Engineer: Which surface does this minibinder cover on its target, a NIPSNAP family protein from Ramlibacter henchirensis?

Target sequence: MRARPRARVDWPSRRCRVRRLVVGMGTENKLGANGMIFELKRYVAHDGKAEALQQRFADKTIPVFRRVGIDLVQCWTAPAEPGVFYYLVRFPDEAASKQAWAAFAADPDWKAAKEASEKDGPLLASQSTVRLEPTSFSPQHHG

Starting binder: EPASDEEILRRILRRIEEARARGRASASDVYDIVEEVLDDYPDALSEELQDRVFDIIAQFQEA

Computed backbone of the complex, before any changes:
Amino acid sequence: MRARPRARVDWPSRRCRVRRLVVGMGTENKLGANGMIFELKRYVAHDGKAEALQQRFADKTIPVFRRVGIDLVQCWTAPAEPGVFYYLVRFPDEAASKQAWAAFAADPDWKAAKEASEKDGPLLASQSTVRLEPTSFSPQHHG
Amino acid sequence: EPASDEEILRRILRRIEEARARGRASASDVYDIVEEVLDDYPDALSEELQDRVFDIIAQFQEA
Repeated sequence: MRARPRARVDWPSRRCRVRRLVVGMGTENKLGANGMIFELKRYVAHDGKAEALQQRFADKTIPVFRRVGIDLVQCWTAPAEPGVFYYLVRFPDEAASKQAWAAFAADPDWKAAKEASEKDGPLLASQSTVRLEPTSFSPQHHG
Repeated sequence: EPASDEEILRRILRRIEEARARGRASASDVYDIVEEVLDDYPDALSEELQDRVFDIIAQFQEA
């Protein structure tokens, strides 16, 4: 017997309630987003896909980040590395990072955006992540 | 029978490998696999299993 449909966010939100906090908060200066850890992401687009990757990020990814509580600090291209896109996100701790990324993966707008943008194949050829923590001499802005 | 965390995790990983063999294993696909497997285990997951599952999803994450 199948019980009532189980809410798809139950297990991601069981310990932290990440989706509930994110959806309901909107403008709280991203409470708990005053970063203690950072993730520097490096995306390498497939040949000919760099513009599509950046357009998806601007039009689809950033709005979902805002909804699920992923604090985007900055994003960049690198003139010496054509087709490479960098961005930096921060979280209050590692548990918040894990929960926010799970909420991102579950987001229906993101799922639709990824599927639509990748009809002709994946946009990313590779990616990497570096976990970073501020030093005692870090400036107040993370740019 | 009550399943151990390790049994649940092995089932998740097997489903992920099957999806990967079909060429579809994004973080969103992995998240859906986790949800489907966990539907069979309505009891609370341990903190340790939840952390391991989050780590698995993160390996497939793309934005």

Analyst: It covers the target's loop around Trp11, a helical stretch from Lys98 to Lys114, and an aromatic patch formed by Tyr43, Phe65 and Phe104. All structures and effects on binding here are computed judgments from a prediction model, not measurements.

Engineer: What does A44P do?

Analyst: The binder's loop residue Ala44 only grazes target Arg14. The mutation is predicted to be neutral and is not kept. Proline makes no lasting contact, which probably explains the indifference.

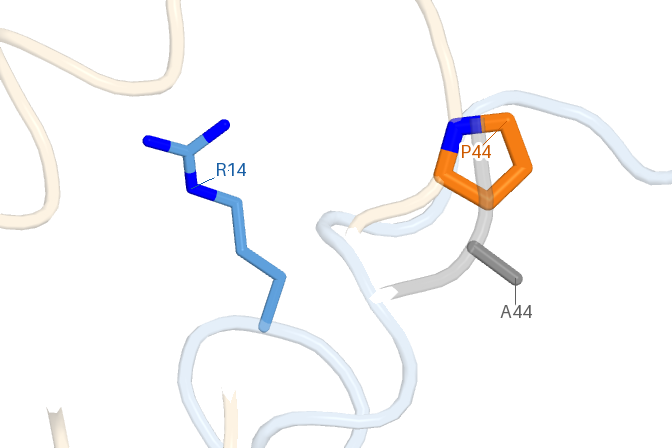
A44P is shown near target Arg14, with the old side chain gray, the new one orange and the target residue blue. Dashes in these pictures mark polar contacts in a single prediction; the discussion ignores those that don't recur across predictions.

Engineer: And E62D, in the binder's tail?

Analyst: Glu62 forms a salt bridge with target Lys114 and rests on Leu124, close to the like-charged Glu118. Aspartate is predicted to be beneficial and enters the baseline. The binder shifts, and Asp62 pairs with both target Arg56 and Lys114, though Glu118 remains close. The shorter acid may fit better between these positive charges.

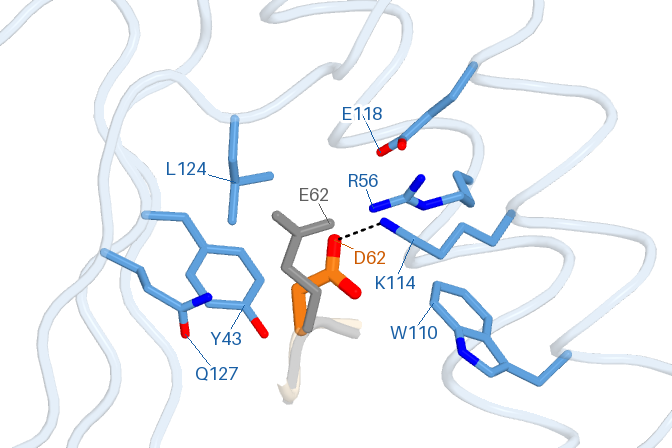
E62D is shown with target Arg56, Lys114, Glu118 and Leu124.

Engineer: What about V34A, in the second helix?

Analyst: Val34 lies against target Trp11. This is a predicted gain, and it is carried forward. Alanine only brushes the ring, while binder Asp51 gains contact with target Lys98 and binder Phe54 leaves target Pro12. Less bulk may let the helices settle, but the contacts offer no clear explanation.

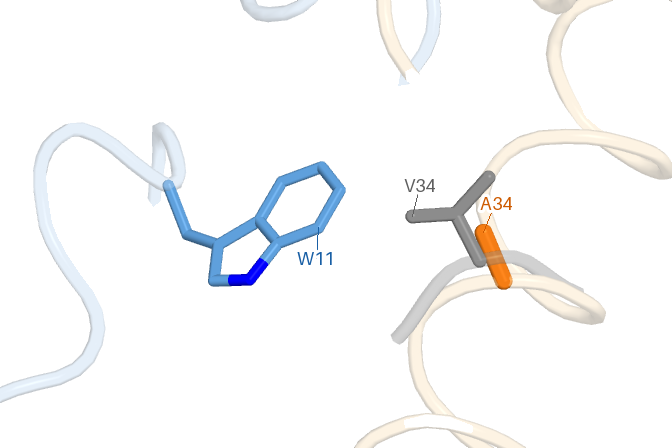
V34A is shown beside target Trp11.

Engineer: How does Q61W fare?

Analyst: Gln61, in the tail, leans on target Trp101 and hydrogen bonds through its backbone to target Gln127. Tryptophan is predicted to destabilize the complex greatly. No reliable placement of the binder emerges, so crowding by the large ring is only a guess.

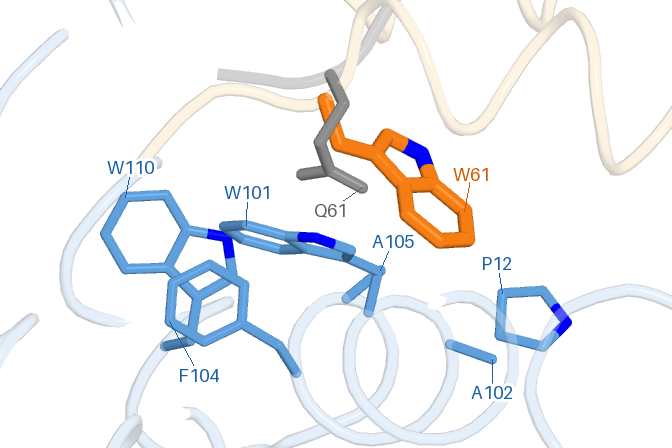
Q61W is shown among target Trp101, Phe104 and Trp110.

Engineer: And Q61E?

Analyst: This puts a similarly sized acid in place of the glutamine against target Trp101. It is far inferior by the score. Glu61 keeps both contacts and touches target Phe104, but binder Asp62 loses its salt bridge to target Arg56. A negative charge is probably costly among aromatic rings, where water has limited access.

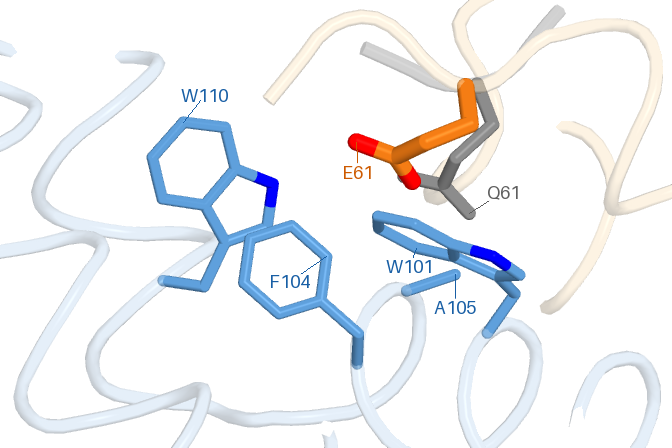
Q61E is shown with target Trp101, Phe104 and Trp110.

Engineer: What happens with A27G?

Analyst: Ala27, early in the second helix, scarcely reaches target Ala105. Glycine is predicted to be very harmful. That faint contact persists, but the binder moves and loses salt bridges to target Arg8 and Arg56. Glycine's flexibility may loosen the helix.

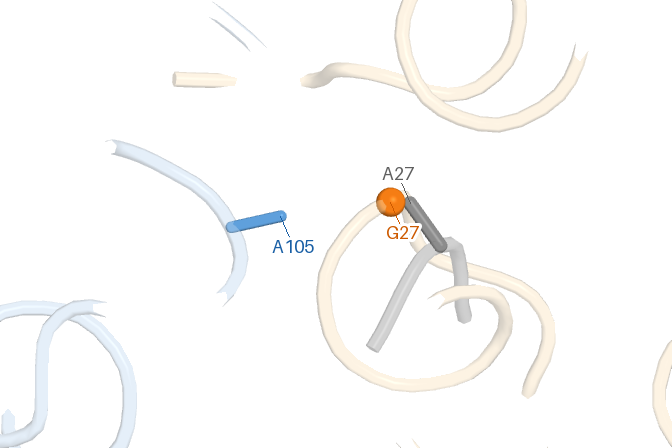
A27G is shown next to target Ala105.

Engineer: What about Q61A?

Analyst: The baseline still has Gln61, touching target Trp101 and Gln127. Alanine brings a large predicted loss. It still meets Trp101, but the backbone bond to Gln127 disappears, as do salt bridges to target Arg56 and Lys98. With larger, charged and smaller replacements all rejected, the site seems to prefer a neutral amide of glutamine's length.

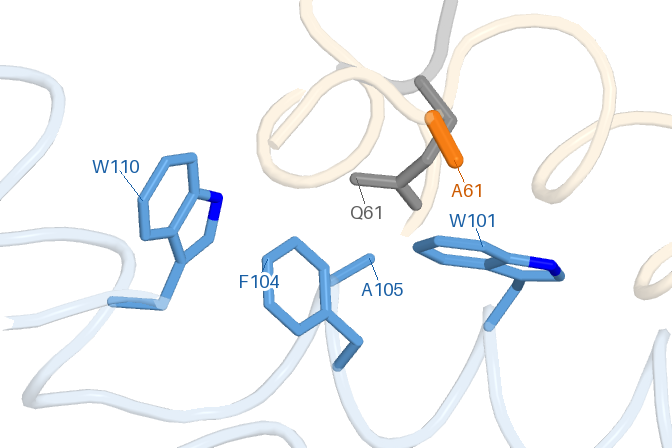
Q61A is shown with target Trp101, Phe104 and Ala105.

Engineer: And A63N, at the binder's C-terminus?

Analyst: Ala63 nestles against target Tyr43, Phe65 and Phe104, and its backbone hydrogen bonds to Tyr43 and Thr61. The variant is predicted to be strongly deleterious. In a shifted pose, Asn63 touches target Trp101 and Phe104, and its backbone bonds to Arg56 instead. A larger, polar group probably fits the aromatic patch poorly.

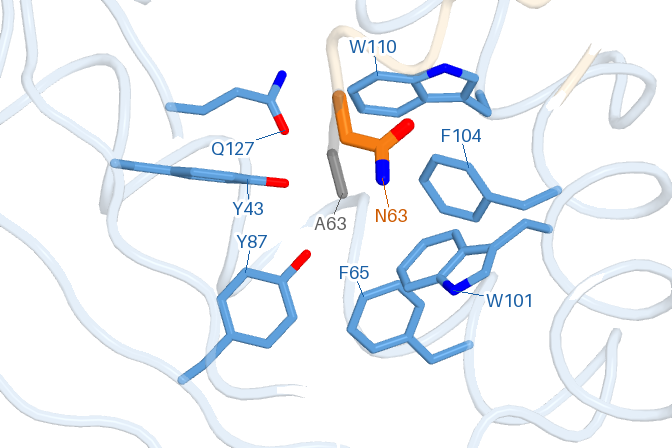
A63N is shown among target Tyr43, Phe65, Trp101 and Phe104.

Engineer: How about A63R?

Analyst: It replaces that same alanine in the aromatic patch. The predicted loss is again large, so Ala63 stays. The binder's position is too uncertain to read contacts from, but both variants suggest a site suited to something small and nonpolar.

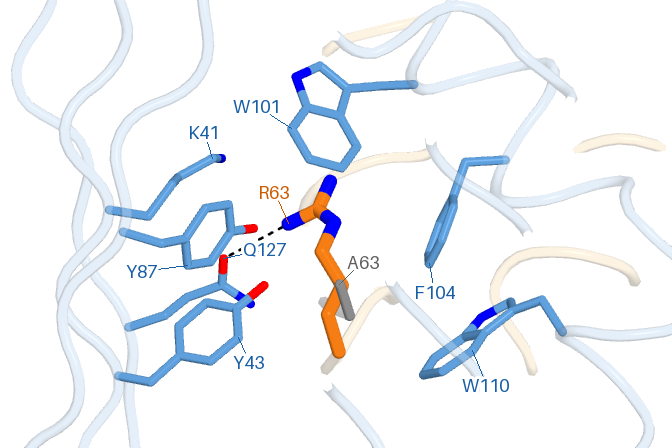
A63R is shown with target Lys41, Tyr43, Trp101 and Phe104.

Engineer: What does A58Y do, in the third helix?

Analyst: Ala58 has no consistent contact with the target. Tyrosine is predicted to stabilize the complex and joins the baseline. It lies against target Glu39, Lys98 and Trp101 and hydrogen bonds to Glu39 and Arg131. The pose shifts, costing binder Asp39 and Asp51 their salt bridges. The ring likely repays that by filling unused space while its hydroxyl reaches polar partners.

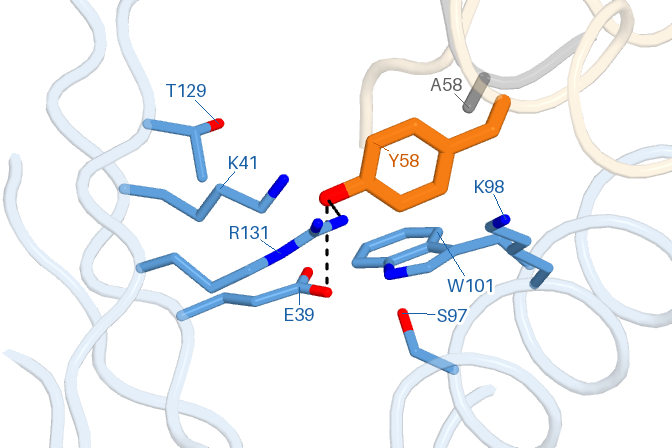
A58Y is shown with target Glu39, Lys98, Trp101 and Arg131.

Engineer: And F54L, one turn away?

Analyst: Phe54 spans target Trp11, Pro12, Lys98, Gln99 and Ala102. Leucine is predicted to be harmless but no better, so the baseline stands. It retains only Lys98 and Gln99, while binder Asp51 regains a salt bridge to Lys98, perhaps offsetting the lost packing.

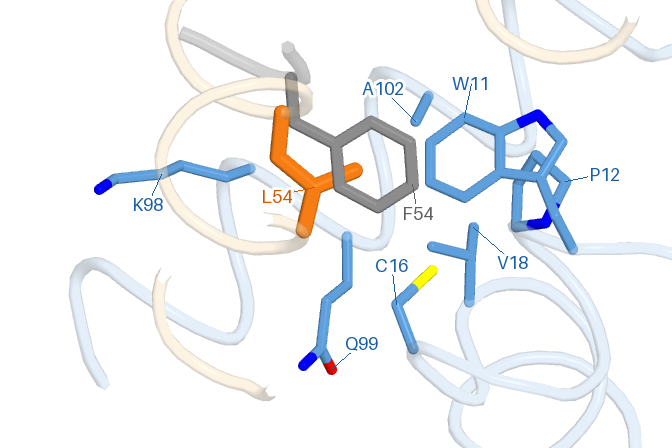
F54L is shown with target Trp11, Lys98, Gln99 and Ala102.

Engineer: What about Y31M?

Analyst: Tyr31, in the second helix, touches target Trp11, Ala102 and Ala106, and hydrogen bonds to Trp11 and the backbone of Pro12. Methionine is inferior by the score and is dropped. It still reaches Trp11 and Ala106 but makes neither hydrogen bond. Tyrosine's ring and hydroxyl seem better able to link the target's loop and helix.

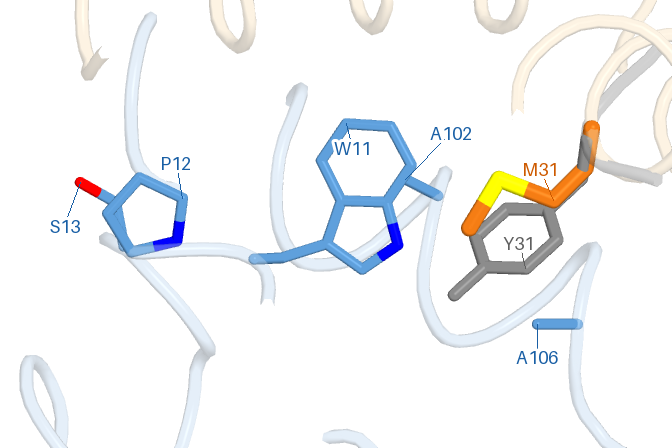
Y31M is shown with target Trp11, Pro12, Ala102 and Ala106.

Engineer: How does Q50L compare?

Analyst: Gln50, in the third helix, rests on target Trp11. The predicted effect is neutral, and glutamine stays. Leucine only skims the ring, suggesting that added hydrophobicity has little to work with here.

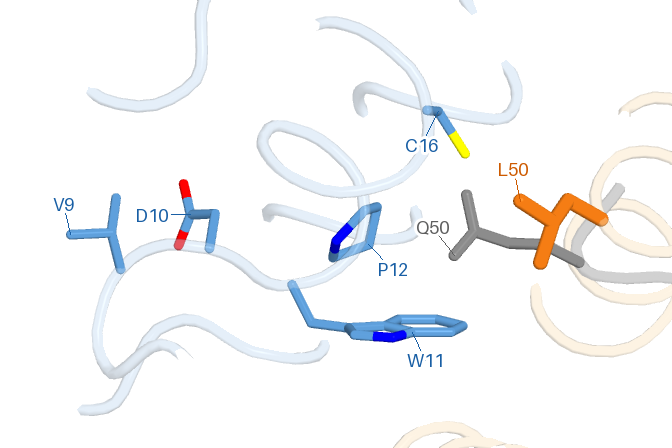
Q50L is shown near target Val9, Trp11 and Pro12.

Engineer: And I57W?

Analyst: Ile57, further along that helix, sits against target Trp11 and Ala102. Tryptophan is predicted to be highly harmful and is not kept. It reaches target Trp11, Trp101 and Ala105, but the binder moves, and its Ser28 loses hold of Ala105 and Lys111. The bulky ring probably wedges that part of the interface apart.

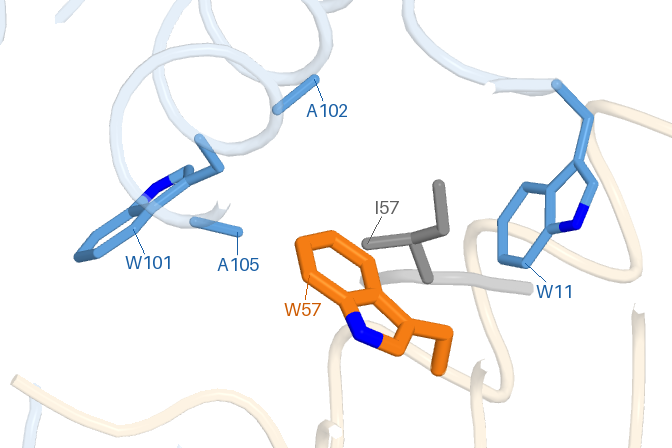
I57W is shown with target Trp11, Trp101, Ala102 and Ala105.

Engineer: What happens with S28K?

Analyst: Ser28, in the second helix, hydrogen bonds to the backbone of target Ala105 and touches Lys111. Lysine is predicted to destabilize the complex severely, so serine stays. Lys28 finds no stable partner, the pose changes, and binder Asp32 loses its salt bridge to target Lys111. Both excess length and repulsion from Lys111 are plausible causes.

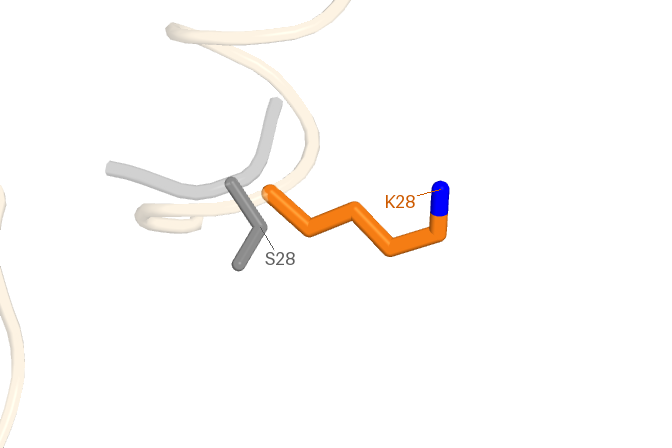
S28K is shown with the old binder laid onto the new pose and no target residue close enough to draw.

Engineer: And D39Q?

Analyst: In the current baseline, Asp39 of the second helix has no persistent target partner. The variant is level by the score and is not adopted. Glutamine finds no partner either, so the charge here probably matters little.

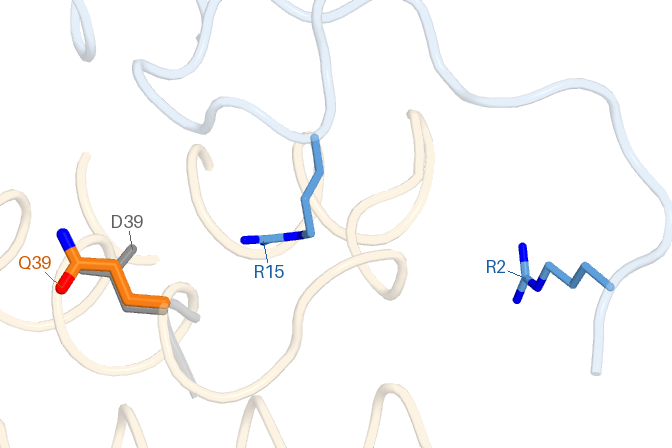
D39Q is shown with target Arg2 and Arg15.

Engineer: Which design comes out best overall?

Analyst: The one carrying E62D, V34A and A58Y. It is far superior to the start by the score, and its interface is predicted with confidence.

Final binder: EPASDEEILRRILRRIEEARARGRASASDVYDIAEEVLDDYPDALSEELQDRVFDIIYQFQDA

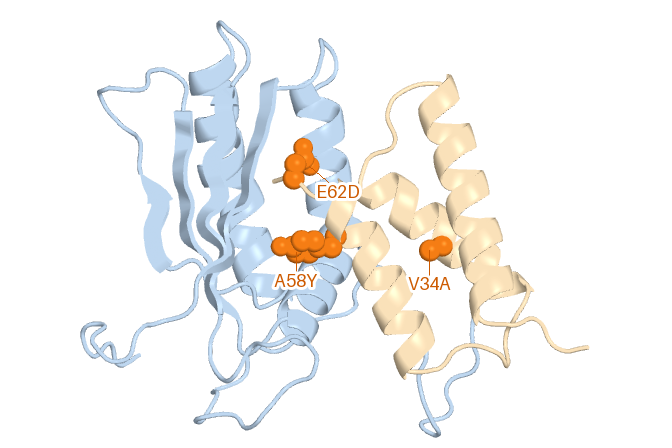
The whole final complex is shown with the target pale blue, the binder pale orange and the side chains that differ from the start as orange spheres.

Engineer: So what does this target want from a binder?

Analyst: The predictions favor a closely fitted tail: neutral Gln61 against target Trp101, a short acid at 62 near target Lys114, and small Ala63 in the aromatic patch. Asp62's salt bridge to target Arg56 is absent from the final complex, so it may be dispensable.

On the binder's helices, they favor tyrosines that both pack and hydrogen bond, with Tyr58 reaching target Glu39 and Arg131, and Tyr31 reaching target Trp11 and Pro12. Small, polar Ser28 suits the backbone of target Ala105. Around target Trp11, alanine is preferred to valine at 34 and isoleucine to tryptophan at 57, while 54 accepts phenylalanine or leucine. Binder positions 39, 44 and 50 tolerate the replacements tried.

The predictions argue against glycine at 27, lysine at 28, methionine at 31, added bulk at 57 or 63, and a change of size or charge at 61. New contacts appear to help only when they outweigh what is displaced elsewhere.